# Nanobody designs against a Salinivirgaceae IS200-like transposase

The target is the transposase IS200-like protein from Salinivirgaceae.

Target sequence: MNIQTQSIYHIIFSTLNDENTLVKNGQRVLFKYIWEHLKNKNCELLRINGTANHLHLAVNISPIIPLDALIKDIKQSSTDFIGESHLFPTFAGWQDGYTAFTHSFKEKKELIDYIKKQEEYHQKSTFEEEISQLIKMHGLA

Starting nanobody, numbered sequentially along the chain: EVQLVESGGGVVQPGGSLRLSCVASRITFRITVLAWYRQTPGNQRDWLATIYFENYTNYADSVKGRFTVSRDNAKNTVYLQMNSLRPEDTALYYCRDVFNKYWGQGTLVTVSS

This is the structural model for those sequences.
Amino acid sequence: MNIQTQSIYHIIFSTLNDENTLVKNGQRVLFKYIWEHLKNKNCELLRINGTANHLHLAVNISPIIPLDALIKDIKQSSTDFIGESHLFPTFAGWQDGYTAFTHSFKEKKELIDYIKKQEEYHQKSTFEEEISQLIKMHGLA
Amino acid sequence: EVQLVESGGGVVQPGGSLRLSCVASRITFRITVLAWYRQTPGNQRDWLATIYFENYTNYADSVKGRFTVSRDNAKNTVYLQMNSLRPEDTALYYCRDVFNKYWGQGTLVTVSS
């Protein structure tokens, strides 16, 4: 029997102390790095976007990789890349922890659209307000 | 096994110029994100410049305006153009493919009268 899975996660994590270190000009480079990294892990990156202090990923994860291990790997790998390439001069690491929620296939388009609009969203809302709303929406608060 | 190979080092007078090259040993290996470093004996390697995807670049303050990193995709080669060289630029210069995590062996640059 072939393995057939669809495990869509919305993954969110921020820079250390939520500092605004991911300067705009370097963000596309970081997104491409993470894209290639996840492809090499047999995970499908559906969308990535972010702001100066946090990232949103929609990922269809491989069934053989635990979610926590994948997120830690993304954080460590991107930290090494940023540091060794000097992509973000003020970057001091990622904040400990993350927020992650599952989504059905039918919710995929709405999730991708939400992630695309991060710059627009944060014209009116802070990162803290966003996380509070998502936690409430997903029944954790 | 992939090896990165630097070339173009040598002896030059202060105020002179050199162009360093970095190539991969395997024809199928594509250099994607490449950083240049230099090292003097007893010191850590100092970052100088990086060329990223789509030729975006960053430079260390110490070389900004004097050094230029560029790439030729047809030759799979990354260059470091070093102008207005000073005696303190004397070092062993390394390239590193940061994405794939390979180092070169280094090429020596000596700036002296």

All structures and outcomes here are computed, and none comes from a binding measurement.

## Round 1: Y52M/F53L/Y56W/F99Y

Four aromatic residues of the binder are replaced. In CDR2, Y52 lies against target V29, S85 and L87 and hydrogen-bonds to the backbone of S85, H86 and L87. Binder F53 touches target V29 and K32, while binder Y56 covers target N25, G26, V29 and L87. In CDR3, F99 meets target Y33 and E36.

The result is a large predicted loss. The variant cannot be placed reliably on the target, so its contacts are unknown. Removing two rings and enlarging two others may disrupt the fit, but no single replacement can be blamed.

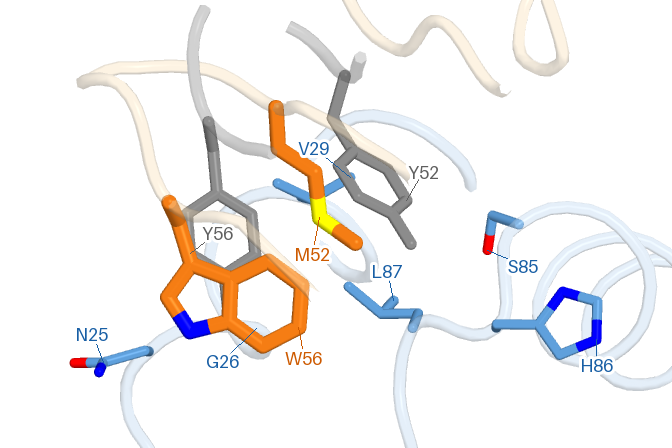
Binder replacements Y52M and Y56W, with old side chains in gray, new ones in orange, and target N25, G26, V29 and S85 to L87 in blue. Throughout, dashed lines are the polar contacts of just the one model drawn; some don't hold up in repeat predictions, and the text doesn't count them.

## Round 2: Y52I/V98H

Binder Y52, which spans target V29 and the S85 to L87 stretch, becomes isoleucine. CDR3 residue V98, which rests on target F81, E84 and S85, becomes histidine.

This pair underperforms badly in silico, again without a dependable binding geometry. Both variants so far lack a ring at binder position 52, which suggests that a flat aromatic face matters there. The larger, more polar histidine could also be responsible.

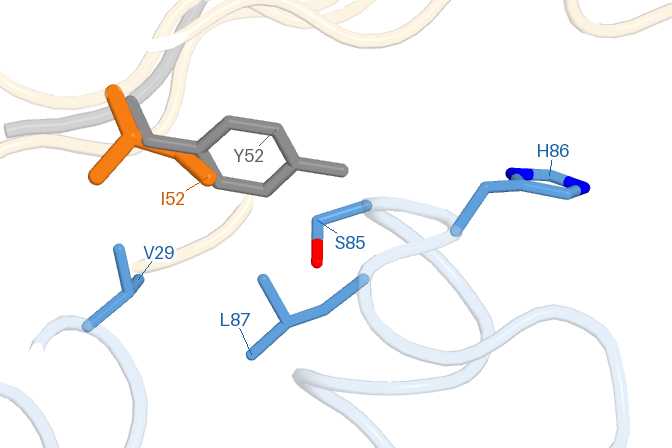
Y52I laid onto the earlier design's pose, beside target V29, S85, H86 and L87.

## Round 3: Y52F/N58Q

Binder Y52 loses the hydroxyl that can hydrogen-bond to the target backbone around H86. CDR2 residue N58, bonded to the backbone of target H86 and L87, is lengthened by one methylene.

The variant is predicted to bind better, and both replacements enter the baseline. F52 keeps the packing against target V29, S85 and L87 without the hydrogen bonds. Q58 trades the asparagine's bonds for contact with target P89, and binder F99 now also reaches target F81. Nonpolar contact may be worth more here than the lost bonds, since polar groups must shed water to pair up.

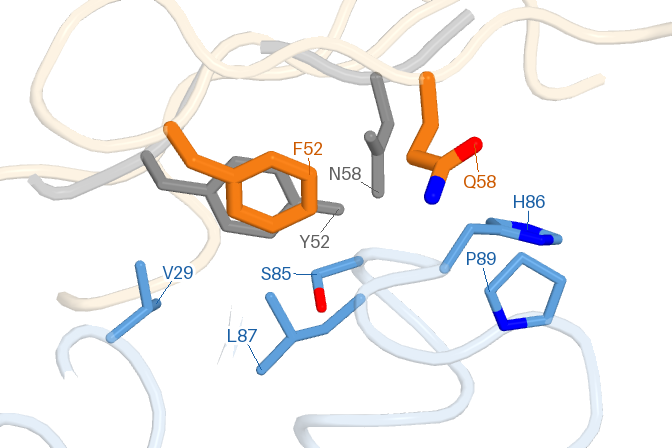
Y52F and N58Q with target V29, S85, H86, L87 and P89.

## Round 4: F52Y/R96P

Binder F52, lying on target V29, S85 and L87, reverts to tyrosine. CDR3 residue R96, which forms a salt bridge with target E84, becomes proline.

The calculation disfavors the combination. Y52 recovers its backbone hydrogen bonds, and binder Q58 leaves target P89 to bond with the H86 backbone. P96 has no lasting contact with the target. The restored bonds do not rescue the variant, though the cost could come from the tyrosine, the lost salt bridge or proline's constraint on the base of CDR3.

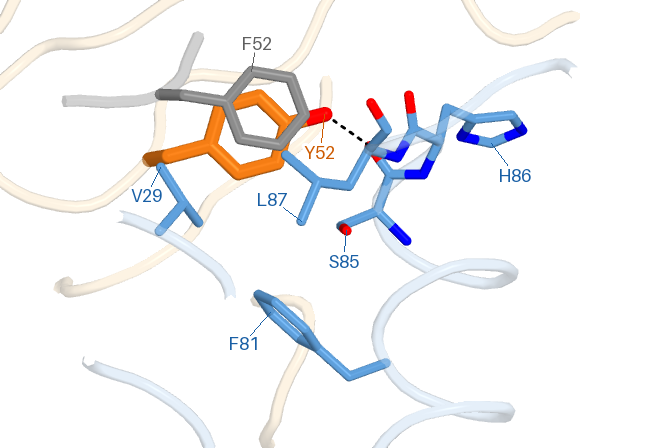
F52Y with target V29, F81, S85, H86 and L87.

## Round 5: I31G/V33T/F99V/N100R

In the binder's CDR1, I31 has no persistent contact and V33 touches target F81. In CDR3, F99 lies against target Y33, E36 and F81, while N100 does not engage the target.

Together the replacements give a predicted gain, and all four join the baseline. G31 grazes target K32, T33 stays on F81, and V99 keeps Y33 and F81 but gives up E36. R100 makes no stable contact. Elsewhere, binder F52 reaches target F81, binder F53 reaches target R28, and binder K101 forms a salt bridge with target E84. Smaller residues at 31 and 99 may let the loops settle more closely, although their separate effects are unknown.

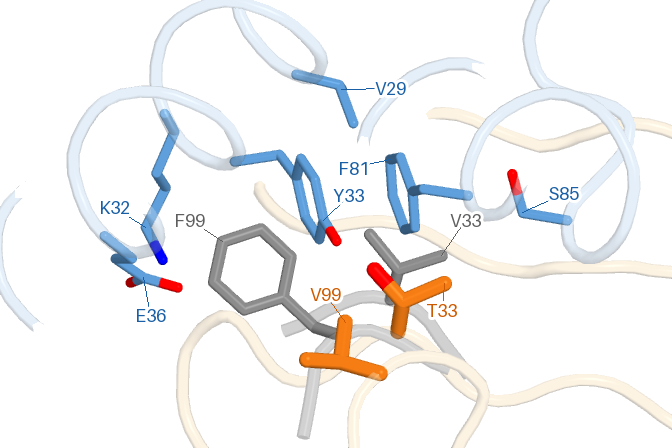
F99V and V33T with target V29, K32, Y33, E36, F81 and S85.

## Round 6: L34M/E54N

Binder L34, in CDR1, has no regular contact with the target. E54, in CDR2, forms a salt bridge with target R28.

These replacements are predicted to strengthen binding and are carried into the baseline. M34 also stays clear of the target, and N54 only brushes target R28 and V29. The salt bridge from binder R96 to target E84 disappears, as does the contact of binder V98 with target F81. The contacts do not explain the gain. Exposed salt bridges often contribute little, and methionine may alter the binder's internal packing.

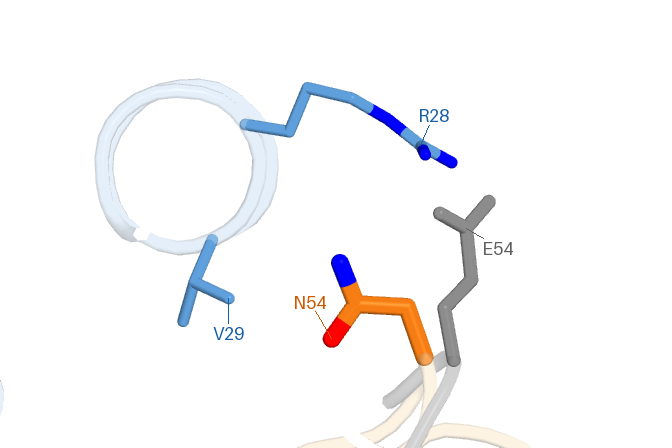
E54N beside target R28 and V29.

## Round 7: F53I/N54I/Y56I/V99P

Three CDR2 residues become isoleucine: F53, which touches target V29 and K32; N54, which skims target R28 and V29; and Y56, now resting on target N25, G26 and L87. Binder V99, against target Y33 and F81, becomes proline.

The variant is predicted to bind far worse. I53 and P99 keep their predecessors' partners and I54 packs against target V29, but I56 retains only N25. Binder F52 loses target F81 and binder Q58 loses target P89, while binder R96 and V98 regain target E84 and F81, respectively. Branched side chains probably cannot cover the surface that the CDR2 rings do.

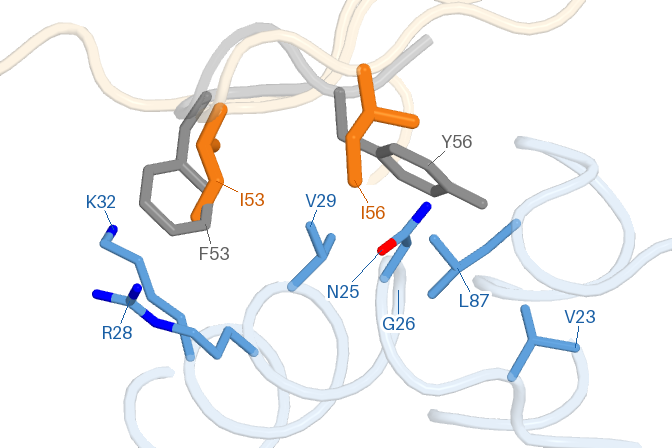
Y56I and F53I with target V23, N25, G26, R28, V29, K32 and L87.

## Round 8: T33P/Y56I

Binder T33, which touches target F81, becomes proline. Binder Y56, spanning target N25, G26 and L87, becomes isoleucine.

A large predicted loss follows. P33 still meets F81, but I56 again holds only N25, and binder F52 again loses F81. Binder N54 gains a hydrogen bond to the target N25 backbone and the R96 salt bridge returns, without compensating. The shared Y56I points to lost coverage of target G26 and L87, though both variants also introduce a proline.

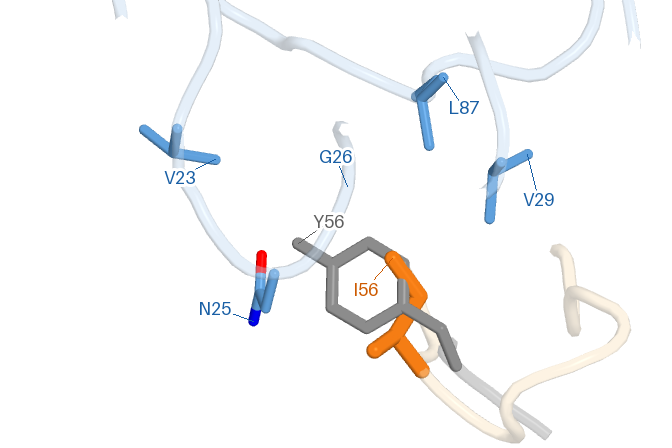
Y56I with target V23, N25, G26, V29 and L87.

## Round 9: F53Y/Y56N

Binder F53, against target V29 and K32, gains a hydroxyl. Binder Y56 exchanges the ring that covers target N25, G26 and L87 for a short amide.

The calculation strongly disfavors this pair, and the binder shifts on the target. Y53 now touches target R28 and V29, while N56 contacts and hydrogen-bonds to N25. Binder T33 moves from target F81 to V29, and framework-adjacent CDR2 residue T50 loses its packing and backbone hydrogen bond with target S85. A small polar residue at 56 seems a poor substitute for the ring, although the hydroxyl at 53 may contribute to the shift.

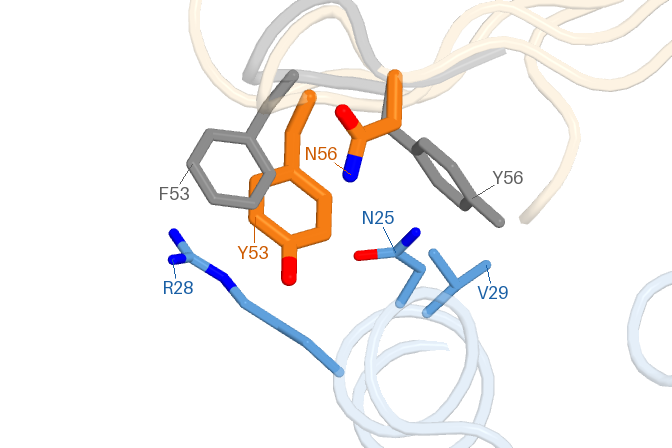
F53Y and Y56N near target N25, R28 and V29, with the old binder laid onto the new pose.

## Round 10: T28S/R30I/T32A/Q58V

Binder T28, R30 and T32 are CDR1 residues with no sustained target contact. Binder Q58 hydrogen-bonds to the backbone of target L87 in the current baseline and touches P89.

Predicted binding is essentially unchanged, so the baseline stands. The new CDR1 residues remain uninvolved, and V58 lies against target H86. Position 58 appears able to exchange a hydrogen bond for nonpolar contact, unless the other replacements mask a cost.

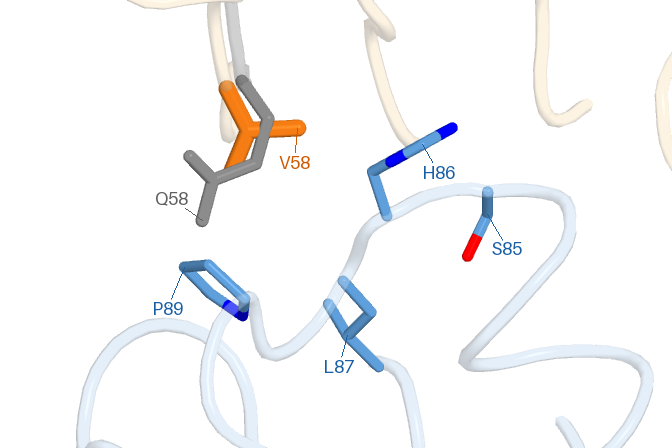
Q58V with target S85, H86, L87 and P89.

## Round 11: T33V/Y56F

Each replacement removes a hydroxyl, one from binder T33 beside target F81 and one from binder Y56 over target N25, G26 and L87.

The pair underperforms in silico. Both new residues keep the same partners, but binder F52 loses target F81. The loss is milder than with isoleucine at 56, consistent with the ring doing useful work. Either hydroxyl may help position the loops, though the contacts do not show how.

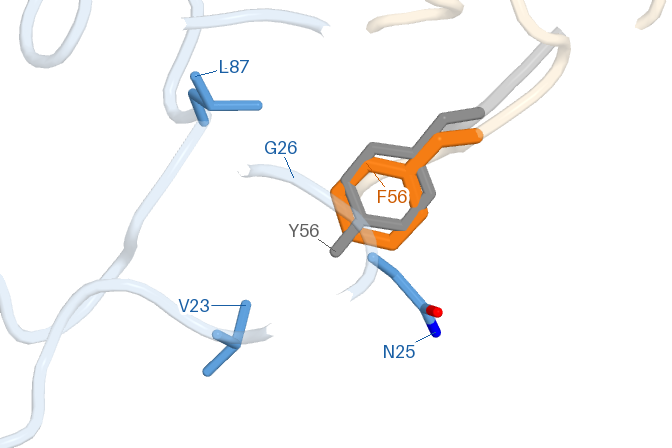
Y56F with target V23, N25, G26 and L87.

## Round 12: T28S/F29I/R30I/Q58N

Binder T28, F29 and R30 in CDR1 make no consistent target contact. Binder Q58, which engages target L87 and P89, returns to asparagine.

These replacements are predicted to weaken binding. CDR1 gains no contacts, and N58 bonds to the backbone of target H86 and L87 but does not reach P89. Because T28S/R30I also appears in the neutral round 10, F29I and Q58N are the likelier causes. Phenylalanine at 29 commonly supports CDR1 from within, and asparagine may offer too little nonpolar surface at 58.

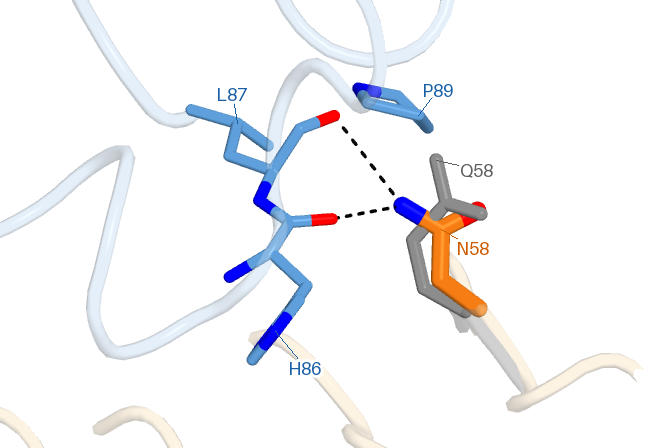
Q58N with target H86, L87 and P89.

## Round 13: F53V/Y56L

Two CDR2 rings become aliphatic: F53, on target V29 and K32, and Y56, on target N25, G26 and L87.

The outcome is a predicted loss. V53 keeps only V29 and L56 only N25. Binder F52 loses target F81, even as binder V98 regains it and binder R96 pairs with target E84. Hydrophobicity alone appears insufficient without the breadth of the rings.

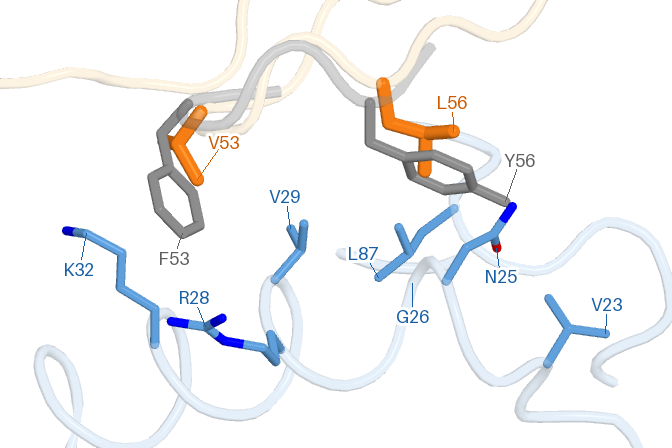
Y56L and F53V with target V23, N25, G26, R28, V29, K32 and L87.

## Round 14: G31E/V99L

Binder G31, whose backbone hydrogen-bonds to target K32 in the baseline, acquires an acidic side chain. Binder V99, against target Y33 and F81, grows to leucine.

The variant underperforms by a wide margin in silico, and its pose changes. E31 finds no stable partner, while L99 extends to target V29 and K32. Binder R100 pairs with target E36, and binder F52 and N54 meet target N25, but binder T33 and T50 lose target F81 and S85, respectively. Added bulk at either position may push the binder out of its original seat.

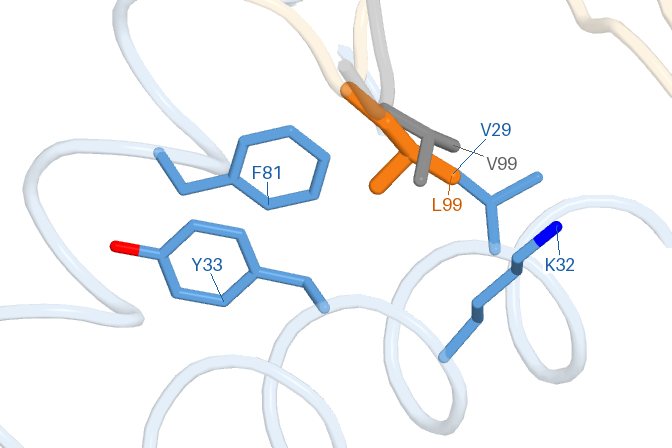
V99L with target V29, K32, Y33 and F81, the old binder laid onto the new pose.

## Round 15: G31V/T33E/N54V/Y56N

In CDR1, G31 bonds to target K32 and T33 touches target F81. In CDR2, N54 lightly contacts target R28 and V29, and Y56 covers target N25, G26 and L87.

This set is predicted to bind worse. E33 keeps F81, adds target V29 and forms a salt bridge with K32, but V31 loses the glycine's bond. V54 and N56 make only glancing contacts. Binder F52 loses target F81, and binder Q58 loses its bond to target L87 while touching H86. The new charge pair apparently cannot offset the thinner CDR2 interface.

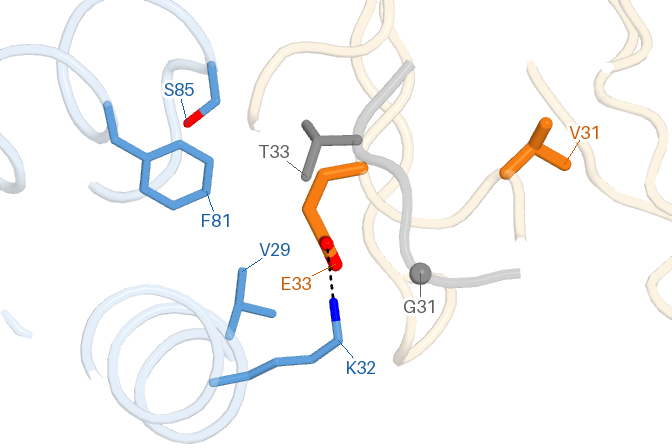
T33E and G31V with target V29, K32, F81 and S85.

## The resulting design

The best design is the baseline from round 6, carrying I31G/V33T/L34M/Y52F/E54N/N58Q/F99V/N100R. It is predicted to bind far better than the start, with a confidently modelled interface.

Final sequence: EVQLVESGGGVVQPGGSLRLSCVASRITFRGTTMAWYRQTPGNQRDWLATIFFNNYTQYADSVKGRFTVSRDNAKNTVYLQMNSLRPEDTALYYCRDVVRKYWGQGTLVTVSS

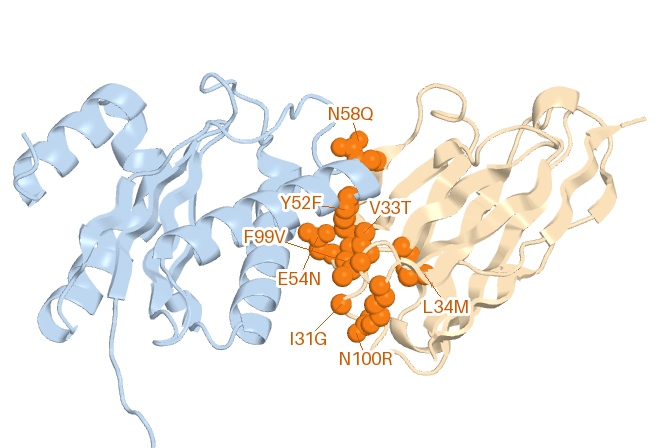
The whole final complex, with the target in pale blue, the binder in pale orange and side chains that differ from the start as orange spheres.

## What the target wants from a binder

The predictions favor an aromatic CDR2. Binder F52 lies against target V29, F81, S85 and L87, binder F53 covers target V29 and K32, and binder Y56 spans target N25, G26 and L87. Every variant that replaces Y56 is disfavored, though none changes it alone. Binder W47 and T50 hold target H86 and S85, while position 58 suits glutamine and seems to tolerate valine.

Around target K32, Y33 and F81, the calculations favor compact binder residues: glycine at 31, threonine at 33 and valine at 99. Binder V98 rests on target E84 and S85, and binder K101 supplies a positive charge for E84.

The predictions argue against removing the CDR2 rings, enlarging positions 31 and 99, or placing proline at 33, 96 or 99, although these all come from combined replacements. They also give little reason to trade packing for salt bridges or hydrogen bonds, since several disfavored variants gain such bonds and two favored ones give them up.